Antibody mutations against an HMA domain-containing protein

The surface this antibody covers is made of one helix, the loop leading into it, and a neighbouring patch where another helix turns into a strand, with the amino-terminal tail at its edge. It belongs to the target, an HMA domain-containing protein from Myxococcota. Every structure and every verdict on binding here is computed, and none comes from a measurement.

The target sequence: MRAPPPRLRIREENDTMTESTNRETRLRVTGMTCMSCVRHVDHALRDLDGVAAVQVRLREGEALVEHDPARATVDEMIAALRDAGYDAAAA

The starting antibody Fv: VH: EVQLVQSGAEVKKPGASVKVSCKASGYTLTFYIMHWVRQAPGQGLEWIGGIDLTDDLTVYRRKFQGRVTMTADTSTSTVYMELSSLRSEDTAVYYCARAADNASLDVWGQGTLVTVSS VL: DVQVTQSPSSLSASVGDRVTITCRSSQSLQRDGGKNQLSWYLHKPGKAPQLLIYEASNRASGVPDRFSGSGSGTDFTLTISSLQPEDFATYYCMQSDADPFTFGQGTKVEIK

Predicted complex (target, then binder):
């Protein structure tokens, strides 16, 4: 049984000063029709090596992902969501 | 052993409120969504709503919106459902049920009879 | 809301009979991964409902082999291959593809 993934935390004071290679990518996600879908999408993305944080917005149909694009590409994130039953595209 | 143990039967007057508790043991409450389902006499099962504690998400069936509130106390591993402005048609057995990752309801509480009568 | 309709509403059968209950959804419950968001429950008076089948065809832990589920999309079937005395109960399908989760109206199985 997997622990619920943590929500994305936004640093308010100095986001541009990070030395990380991570980027924030917004994905448009279709098929999130229920509250359990939030957990499915979050788990599918967080299982990828290179994903640091995920925030799923059920009402907006979006997922915000902090990731290292060299380790977890947008195409891989989209494929992981498709495998979980959700269509996705970069917003 | 995973268990959901609910509070005891309630008798209420129309217009009152009821708060049913559901105490979870054998797992970490926040790892699963908790749902509430009821069955009125002679009727089938009716989904009321659910609560996901990881992001404080609640979703309620439209007919209950404005009358139902789901909350939790993680320190006691207990989820609550409060239904207000009770009517006679709210007489039912109320169940809490844990959702598995596949969204099926895999563990159920024993049920709480709520009787609303004049 | 997604509607699910069961058939029949009730039936009587003898021990050893094959029993088939159908569930039809107003829209497809199949997601892009091929998984159908449909589960089956057994409910006896005075007891909590019990999960029998999840994702249309998978038996839950501890559920006897005589219970099986099949179907996809909009049409689903629960089969009890050889009815036992302990199987008298009301059976429900539930869709979990979209909120609100909705149940069929139930099928009451009575043992002669």
């Amino acid at each position: 049984m997997r622990a619920p993934p943590p929500r994305l935390r936004i640093r308010e004071e100095n986001d541009t000063m990070t030395e990380s290679t991570n980027r924030e990518t917004r994905l448009r996600v279709t098929g999130m029709t229920c509250m359990s879908c939030v957990r499915h999408v979050d788990h599918a993305l967080r299982d990828l090596d290179g994903v640091a944080a995920v925030q799923v917005r059920l009402r907006e149909g979006e997922a915000l992902v902090e990731h290292d694009p060299a380790r977890a590409t947008v195409d891989e994130m989209i494929a992981a969501l498709r495998d979980a039953g959700y269509d996705a595209a970069a917003a | 052993e995973v268990q959901l143990v609910q509070s005891g039967a309630e008798v209420k007057k129309p217009g009152a409120s009821v708060k049913v508790s559901c105490k979870a043991s054998g797992y970490t409450l926040t790892f699963y969504i908790m749902h509430w389902v009821r069955q009125a006499p002679g009727q089938g099962l009716e989904w009321i709503g659910g609560i996901d504690l990881t992001d404080d998400l609640t979703v309620y069936r439209r007919k209950f919106q404005g009358r139902v509130t789901m909350t939790a106390d993680t320190s006691t591993s207990t989820v609550y459902m409060e239904l207000s402005s009770l009517r006679s048609e709210d007489t039912a057995v109320y169940y809490c049920a844990r959702a598995a990752d596949n969204a099926s309801l895999d563990v159920w509480g024993q049920g709480t009879l709520v009787t609303v009568s004049s | 809301d997604v509607q699910v309709t069961q058939s029949p509403s009730s039936l009587s059968a003898s021990v050893g009979d094959r029993v088939t209950i159908t569930c039809r959804s107003s829209q497809s419950l199949q997601r892009d991964g091929g998984k159908n968001q449909l589960s089956w429950y057994l409910h006896k008076p005075g007891k909590a409902p019990q999960l029998l089948i999840y994702e249309a065809s998978n038996r839950a832990s501890g559920v006897p082999d005589r219970f099986s589920g099949s179907g996809s999309g909009t049409d689903f079937t629960l089969t009890i291959s050889s009815l036992q005395p302990e199987d008298f109960a009301t059976y429900y399908c539930m869709q979990s593809d979209a909120d609100p989760f909705t149940f069929g109206q139930g099928t009451k199985v009575e043992i002669k």

Antibody residues are called heavy or light and are numbered sequentially along each chain. Each mutant is made from, and compared with, the working design, the best so far.

What happens with heavy Y32K in CDR-H1 and light D99T in CDR-L3? The mutant is less likely to bind, by the model. Heavy Y32 originally lies against target M1, while light D99 touches target C34 and hydrogen-bonds to the backbone of target T33 and M35. The mutant cannot be placed reliably, so its contacts are unknown and neither mutation can be singled out. Both are dropped.

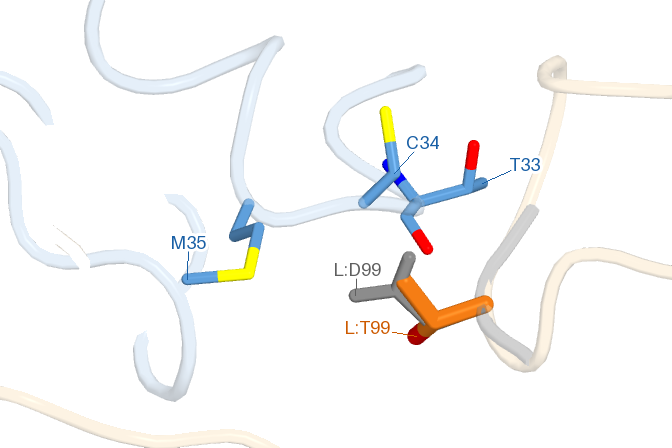
Light D99T is laid onto the earlier pose beside target T33, C34 and M35, with the old side chain gray, the new one orange and target residues blue. Here and below, any dashes link polar atoms that lie close in one sampled model; only those that persist from model to model count as bonds in the text.

How about the more conservative pair of heavy L57I in CDR-H2 and light D99N? The model again finds binding less likely. Heavy L57 rests on target M35, beside the loop that light D99 holds. Isoleucine moves a branch and asparagine removes a charge, but with no trustworthy pose we cannot say which matters. The starting design stays.

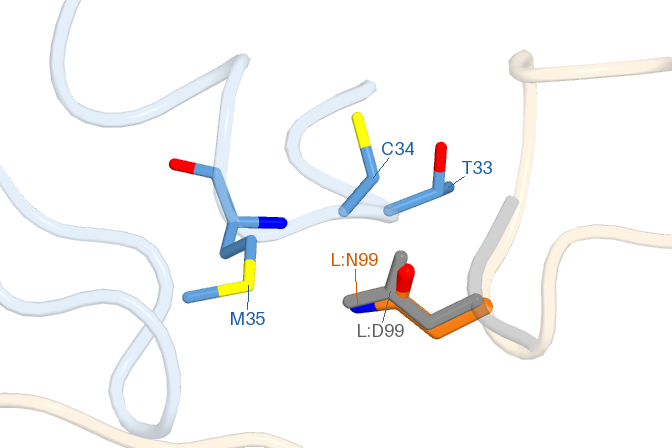
Light D99N is overlaid on the earlier pose near target T33, C34 and M35.

What do light G33N in CDR-L1 and light D97F in CDR-L3 do together? They make binding far more likely, by the model. The glycine only grazes target R82 and D83, whereas asparagine hydrogen-bonds to the backbone of target D83 and A84 and packs against A84 and G85. An amide plausibly suits the free carbonyls at this helix end.

Light F97 keeps the backbone hydrogen bond to target T33 and adds packing against it, and light R31 gains a bond to the backbone of target G31. The credit cannot be divided, and both mutations enter the working design.

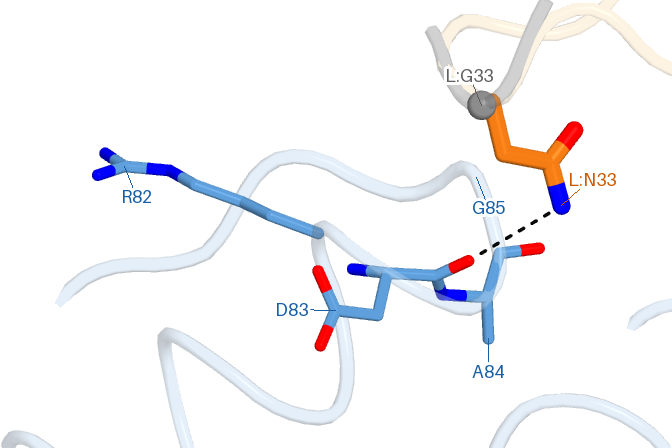
Light G33N is shown with target R82, D83, A84 and G85.

What comes of light D32V, also in CDR-L1? Predicted binding becomes far more likely. The aspartate touches target G85 but sits near target D87, another negative charge. Valine lies against target R82, G85, Y86 and D87, and light R31 now reaches target G85 too. The gain probably combines relief from repulsion with broader packing. The valine is carried forward.

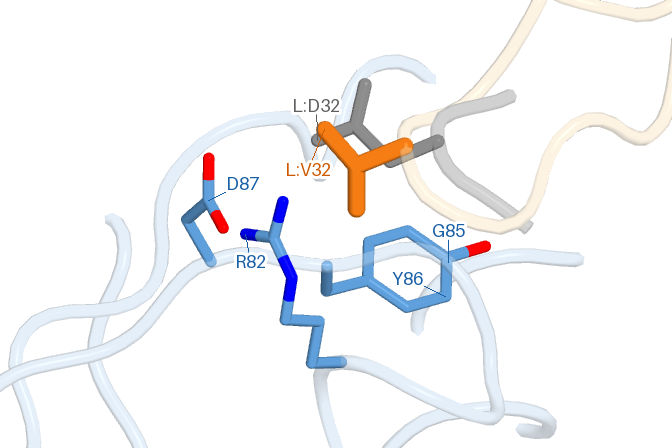
Light D32V is shown against target R82, G85, Y86 and D87.

How does that loop take light R31K with light N33D? The model rates this mutant far less likely to bind, and it is set aside. Lysine stays against target Y86 but loses arginine's bond to target G31 and its contact with G85. Aspartate touches only target G85, giving up the bonds to D83 and A84, and light V32 leaves target D87. Unlike asparagine, a charged aspartate side chain cannot donate hydrogen bonds, which may explain part of the loss.

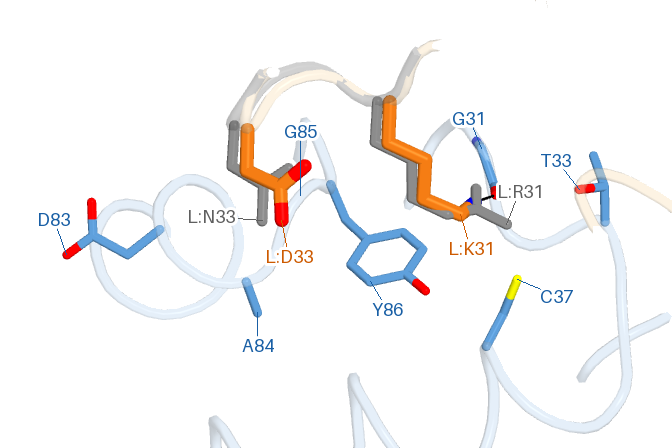
Light R31K and N33D appear with target residues including G31, D83, A84, G85 and Y86.

Suppose we combine heavy F31D in CDR-H1 with light F97Y? The modelled chance of binding is about the same, so neither is kept. Heavy position 31 still bonds to target R39, and light position 97 to target T33, against which the tyrosine also packs. Both bonds use the antibody's backbone, which may be why the side chains can change.

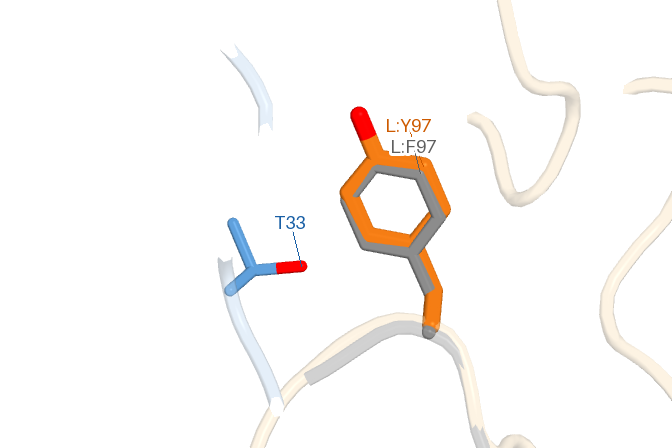
Light F97Y is shown beside target T33.

What about heavy T54F in CDR-H2 with light R31Q? By the model, binding is less likely. Threonine merely brushes target R39, while phenylalanine meets target P6, R7, R39 and D42. Glutamine hydrogen-bonds to target Y86 but lacks arginine's bond to target G31 and its packing, and light N33 stops packing against target A84. The light-chain losses may outweigh the new contacts, and the pair is dropped.

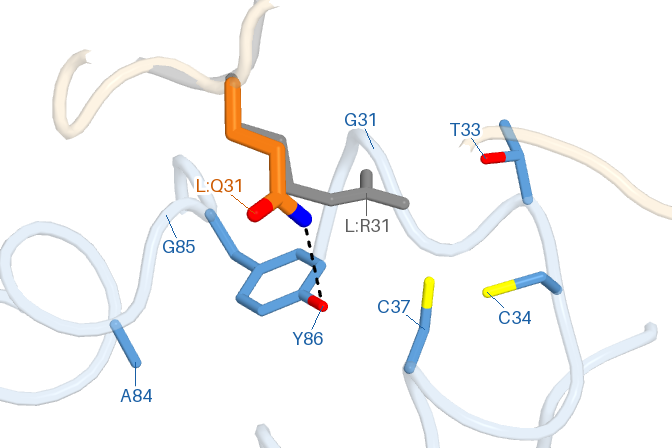
Light R31Q appears among target residues including G31, A84, G85 and Y86.

Where does heavy D55E in CDR-H2 leave us? It is about as likely to bind as the working design, in the model's view. Aspartate hardly reaches target V38, while the longer glutamate packs against target V38 and D42. Heavy H35 also gains contact with target M35, and heavy T54 a bond to target R39. Bringing a negative charge close to target D42 may cancel those gains. The mutation is not kept.

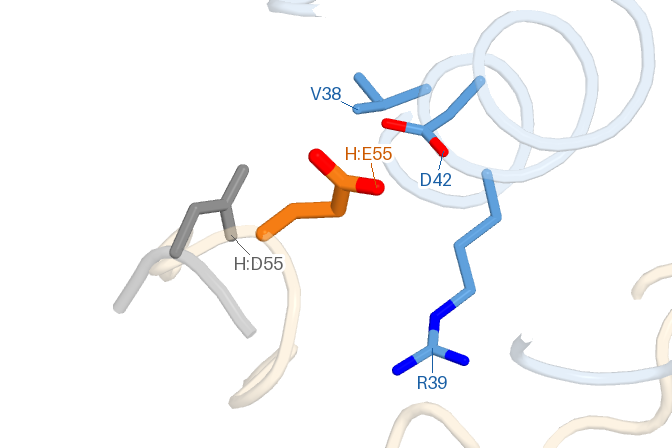
Heavy D55E is shown with target V38, R39 and D42.

And light R31W on its own? Binding is predicted to be far less likely. Tryptophan lies against target C37, H40 and Y86, and light F101 gains contact with target C34, but the bond to target G31 disappears. Light V32 also loses target Y86, and light N33 its bond to target D83. The bulky ring seems to unsettle its neighbours, and arginine stays.

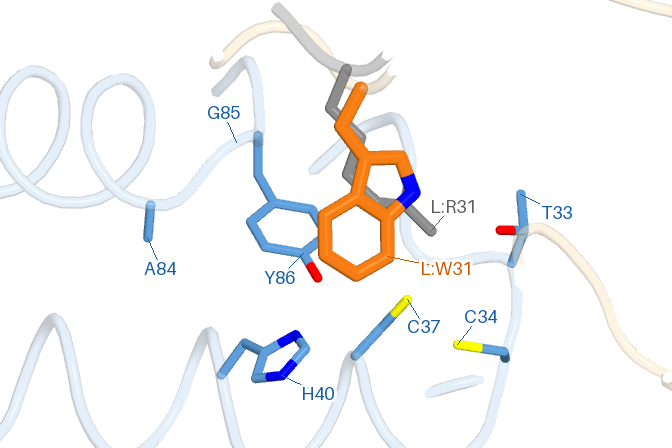
Light R31W appears among target residues including C37, H40 and Y86.

What follows from heavy D55F together with heavy A103D in CDR-H3? This mutant is more likely to bind, by the model. Phenylalanine covers target V38, R39 and D42, where aspartate makes little contact, and it brings no charge to repel target D42. Heavy A103 only skims target S36, but aspartate hydrogen-bonds to target S36 and H40 and packs against the histidine.

Elsewhere, heavy D52 picks up target M35 and heavy L57 picks up target V38, while heavy D101 loses a backbone bond to target H40. Either mutation or both could be responsible, and both join the working design.

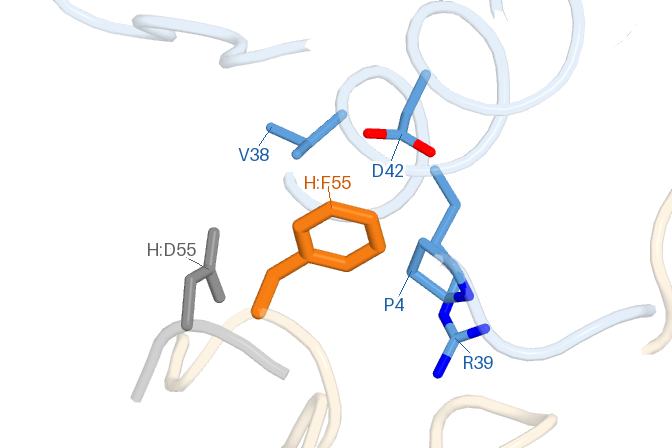
Heavy D55F is shown with target P4, V38, R39 and D42.

What if light R31G removes that side chain altogether? The model makes binding less likely. In the working design, arginine hydrogen-bonds to target G31 and T33 and rests on target G85 and Y86. Glycine holds no lasting contact, and light F97 stops packing against target T33. This suggests that the arginine itself contributes, and it is retained.

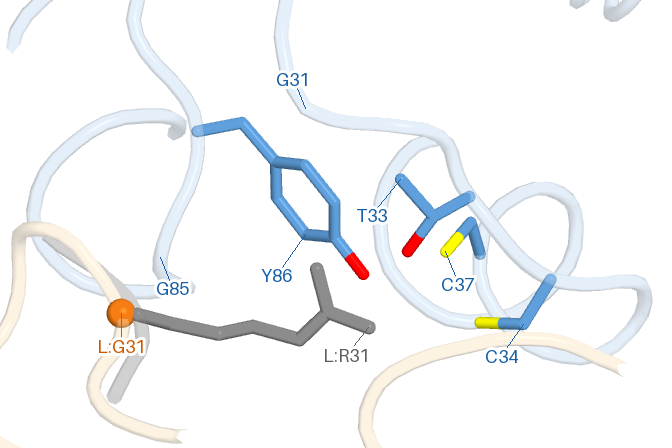
Light R31G appears with target residues including G31, T33, G85 and Y86.

How does heavy D101T in CDR-H3 fare? The predicted likelihood of binding hardly moves. Aspartate and threonine both only graze target H40, so there seems little to gain or lose. The working design is unchanged.

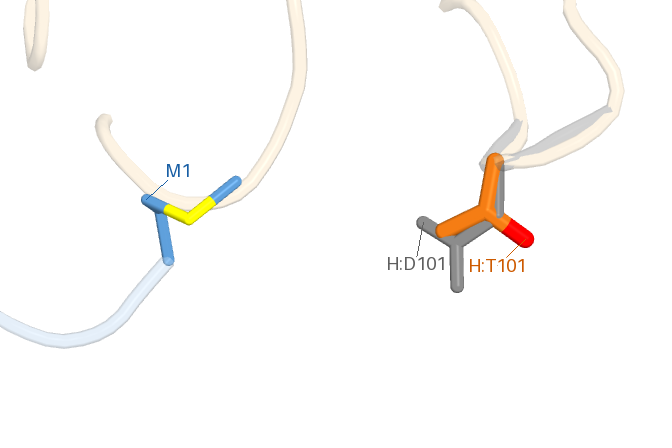
Heavy D101T is shown with target M1.

What is the effect of heavy D52W in CDR-H2? The mutant is less likely to bind, according to the model, and is dropped. Aspartate touches target M35 and forms a salt bridge with target R39. Tryptophan packs against target M35, V38 and R39 but cannot pair with the charge. Heavy T30 loses its backbone bond to target R39, heavy F55 its packing there, and heavy L57 its contact with target V38. Heavy D101 takes up a salt bridge to target R39, apparently without making up the difference.

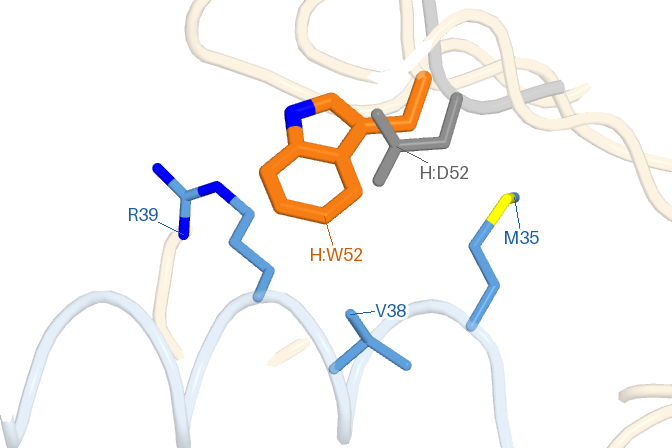
Heavy D52W is shown against target M35, V38 and R39.

What about heavy V59G, further along CDR-H2? The model sees no real difference in the chance of binding. Valine rests on target M35, which glycine scarcely reaches. Heavy D52 also loses that methionine, while heavy F31 gains target P5. The valine's contact appears dispensable, though removing it earns nothing and the mutation is not kept.

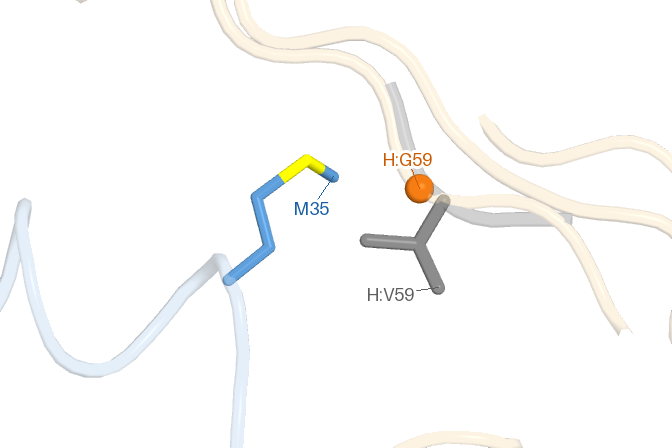
Heavy V59G is shown beside target M35.

And if heavy T54W and heavy V59F put rings into that loop? Modelled binding remains about as likely. Threonine's packing against target P4 gives way to a glancing contact between tryptophan and target R39, and phenylalanine only brushes target M35, where valine packs. Neither ring seems to find a seat, and neither is carried forward.

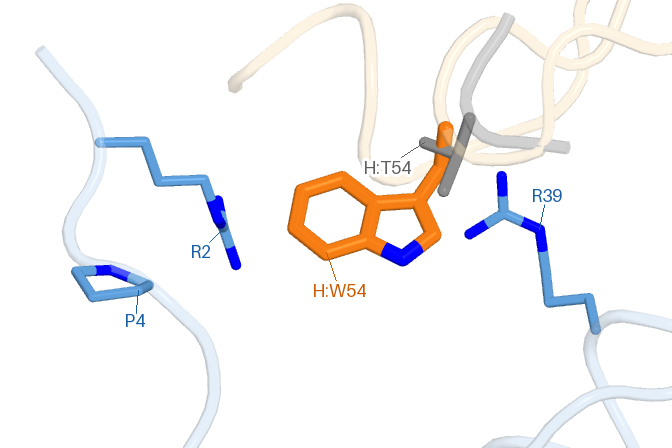
Heavy T54W appears with target R2, P4 and R39.

What does heavy T54F do alone? It leaves the predicted chance of binding essentially level, so threonine stays. The contact with target P4 goes, and this time the ring just skims target R39. That points to light R31Q as the cost in the earlier pair, although the working design has changed in between.

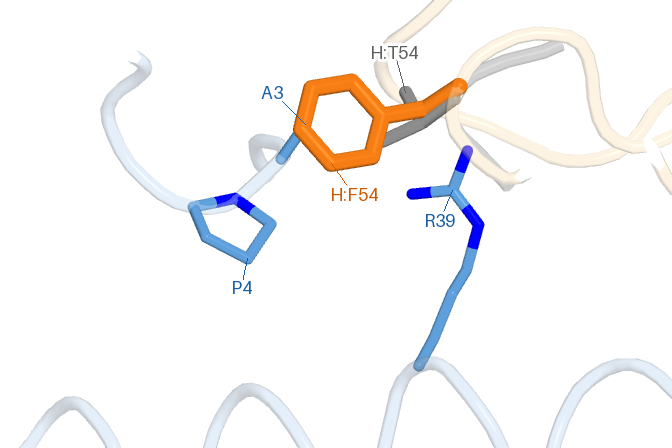
Heavy T54F is shown with target A3, P4 and R39.

How does heavy D101S compare? By the model, it is about equally likely to bind, and it is not adopted. Serine, like aspartate and threonine, makes only faint contact with target H40, consistent with a position on the fringe of the interface.

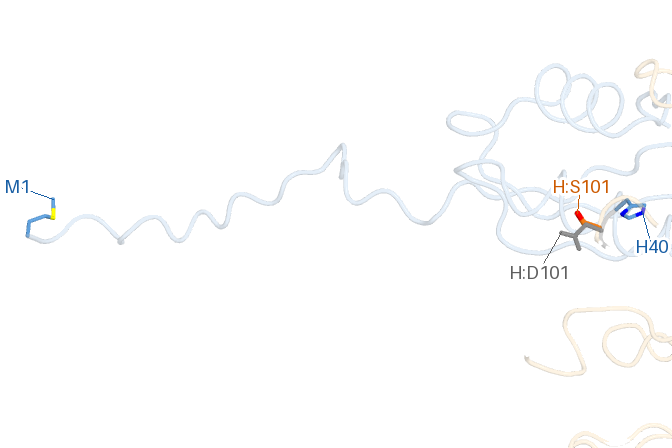
Heavy D101S is shown with target M1 and H40.

The best design overall carries light D32V, G33N and D97F with heavy D55F and A103D. The model finds it far more likely to bind than the start and is confident of its interface.

Its sequence: VH: EVQLVQSGAEVKKPGASVKVSCKASGYTLTFYIMHWVRQAPGQGLEWIGGIDLTFDLTVYRRKFQGRVTMTADTSTSTVYMELSSLRSEDTAVYYCARAADNDSLDVWGQGTLVTVSS VL: DVQVTQSPSSLSASVGDRVTITCRSSQSLQRVNGKNQLSWYLHKPGKAPQLLIYEASNRASGVPDRFSGSGSGTDFTLTISSLQPEDFATYYCMQSFADPFTFGQGTKVEIK

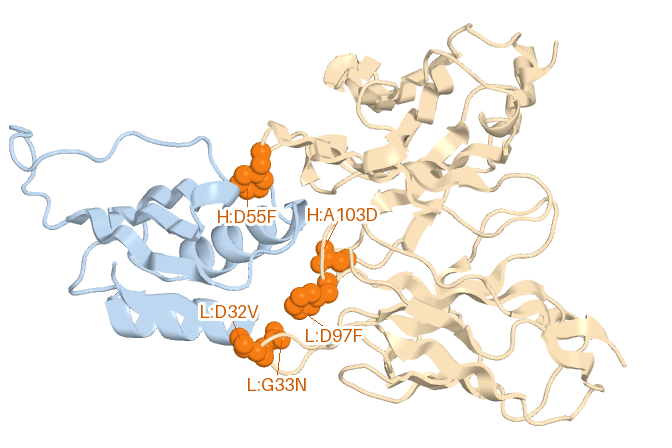
The whole final complex shows the target in pale blue, the antibody in pale orange and the side chains that differ from the start as orange spheres.

So what does this target want from a binder? Along target R82 to D87, the predictions favor a CDR-L1 with arginine at light 31, reaching across to target G31 and T33, uncharged valine at light 32, and asparagine at light 33 to bond with the helix end. At target T33 to M35, they favor a ring at light 97, either phenylalanine or tyrosine, and aspartate at light 99.

On the helix from target M35 to D42, they favor aspartate at heavy 52 to pair with target R39, phenylalanine at heavy 55 for packing, and aspartate at heavy 103 to bond with target S36 and H40. Those last two choices, like those at light 33, 97 and 99, rest on paired mutations. Heavy I33 and L57 supply nonpolar contact with target M35, while heavy 54, 59 and 101 appear tolerant of change.

The predictions argue against an acid facing target D87, against replacing light R31, and against trading the polar contacts of light 31 or heavy 52 for the bulk of tryptophan.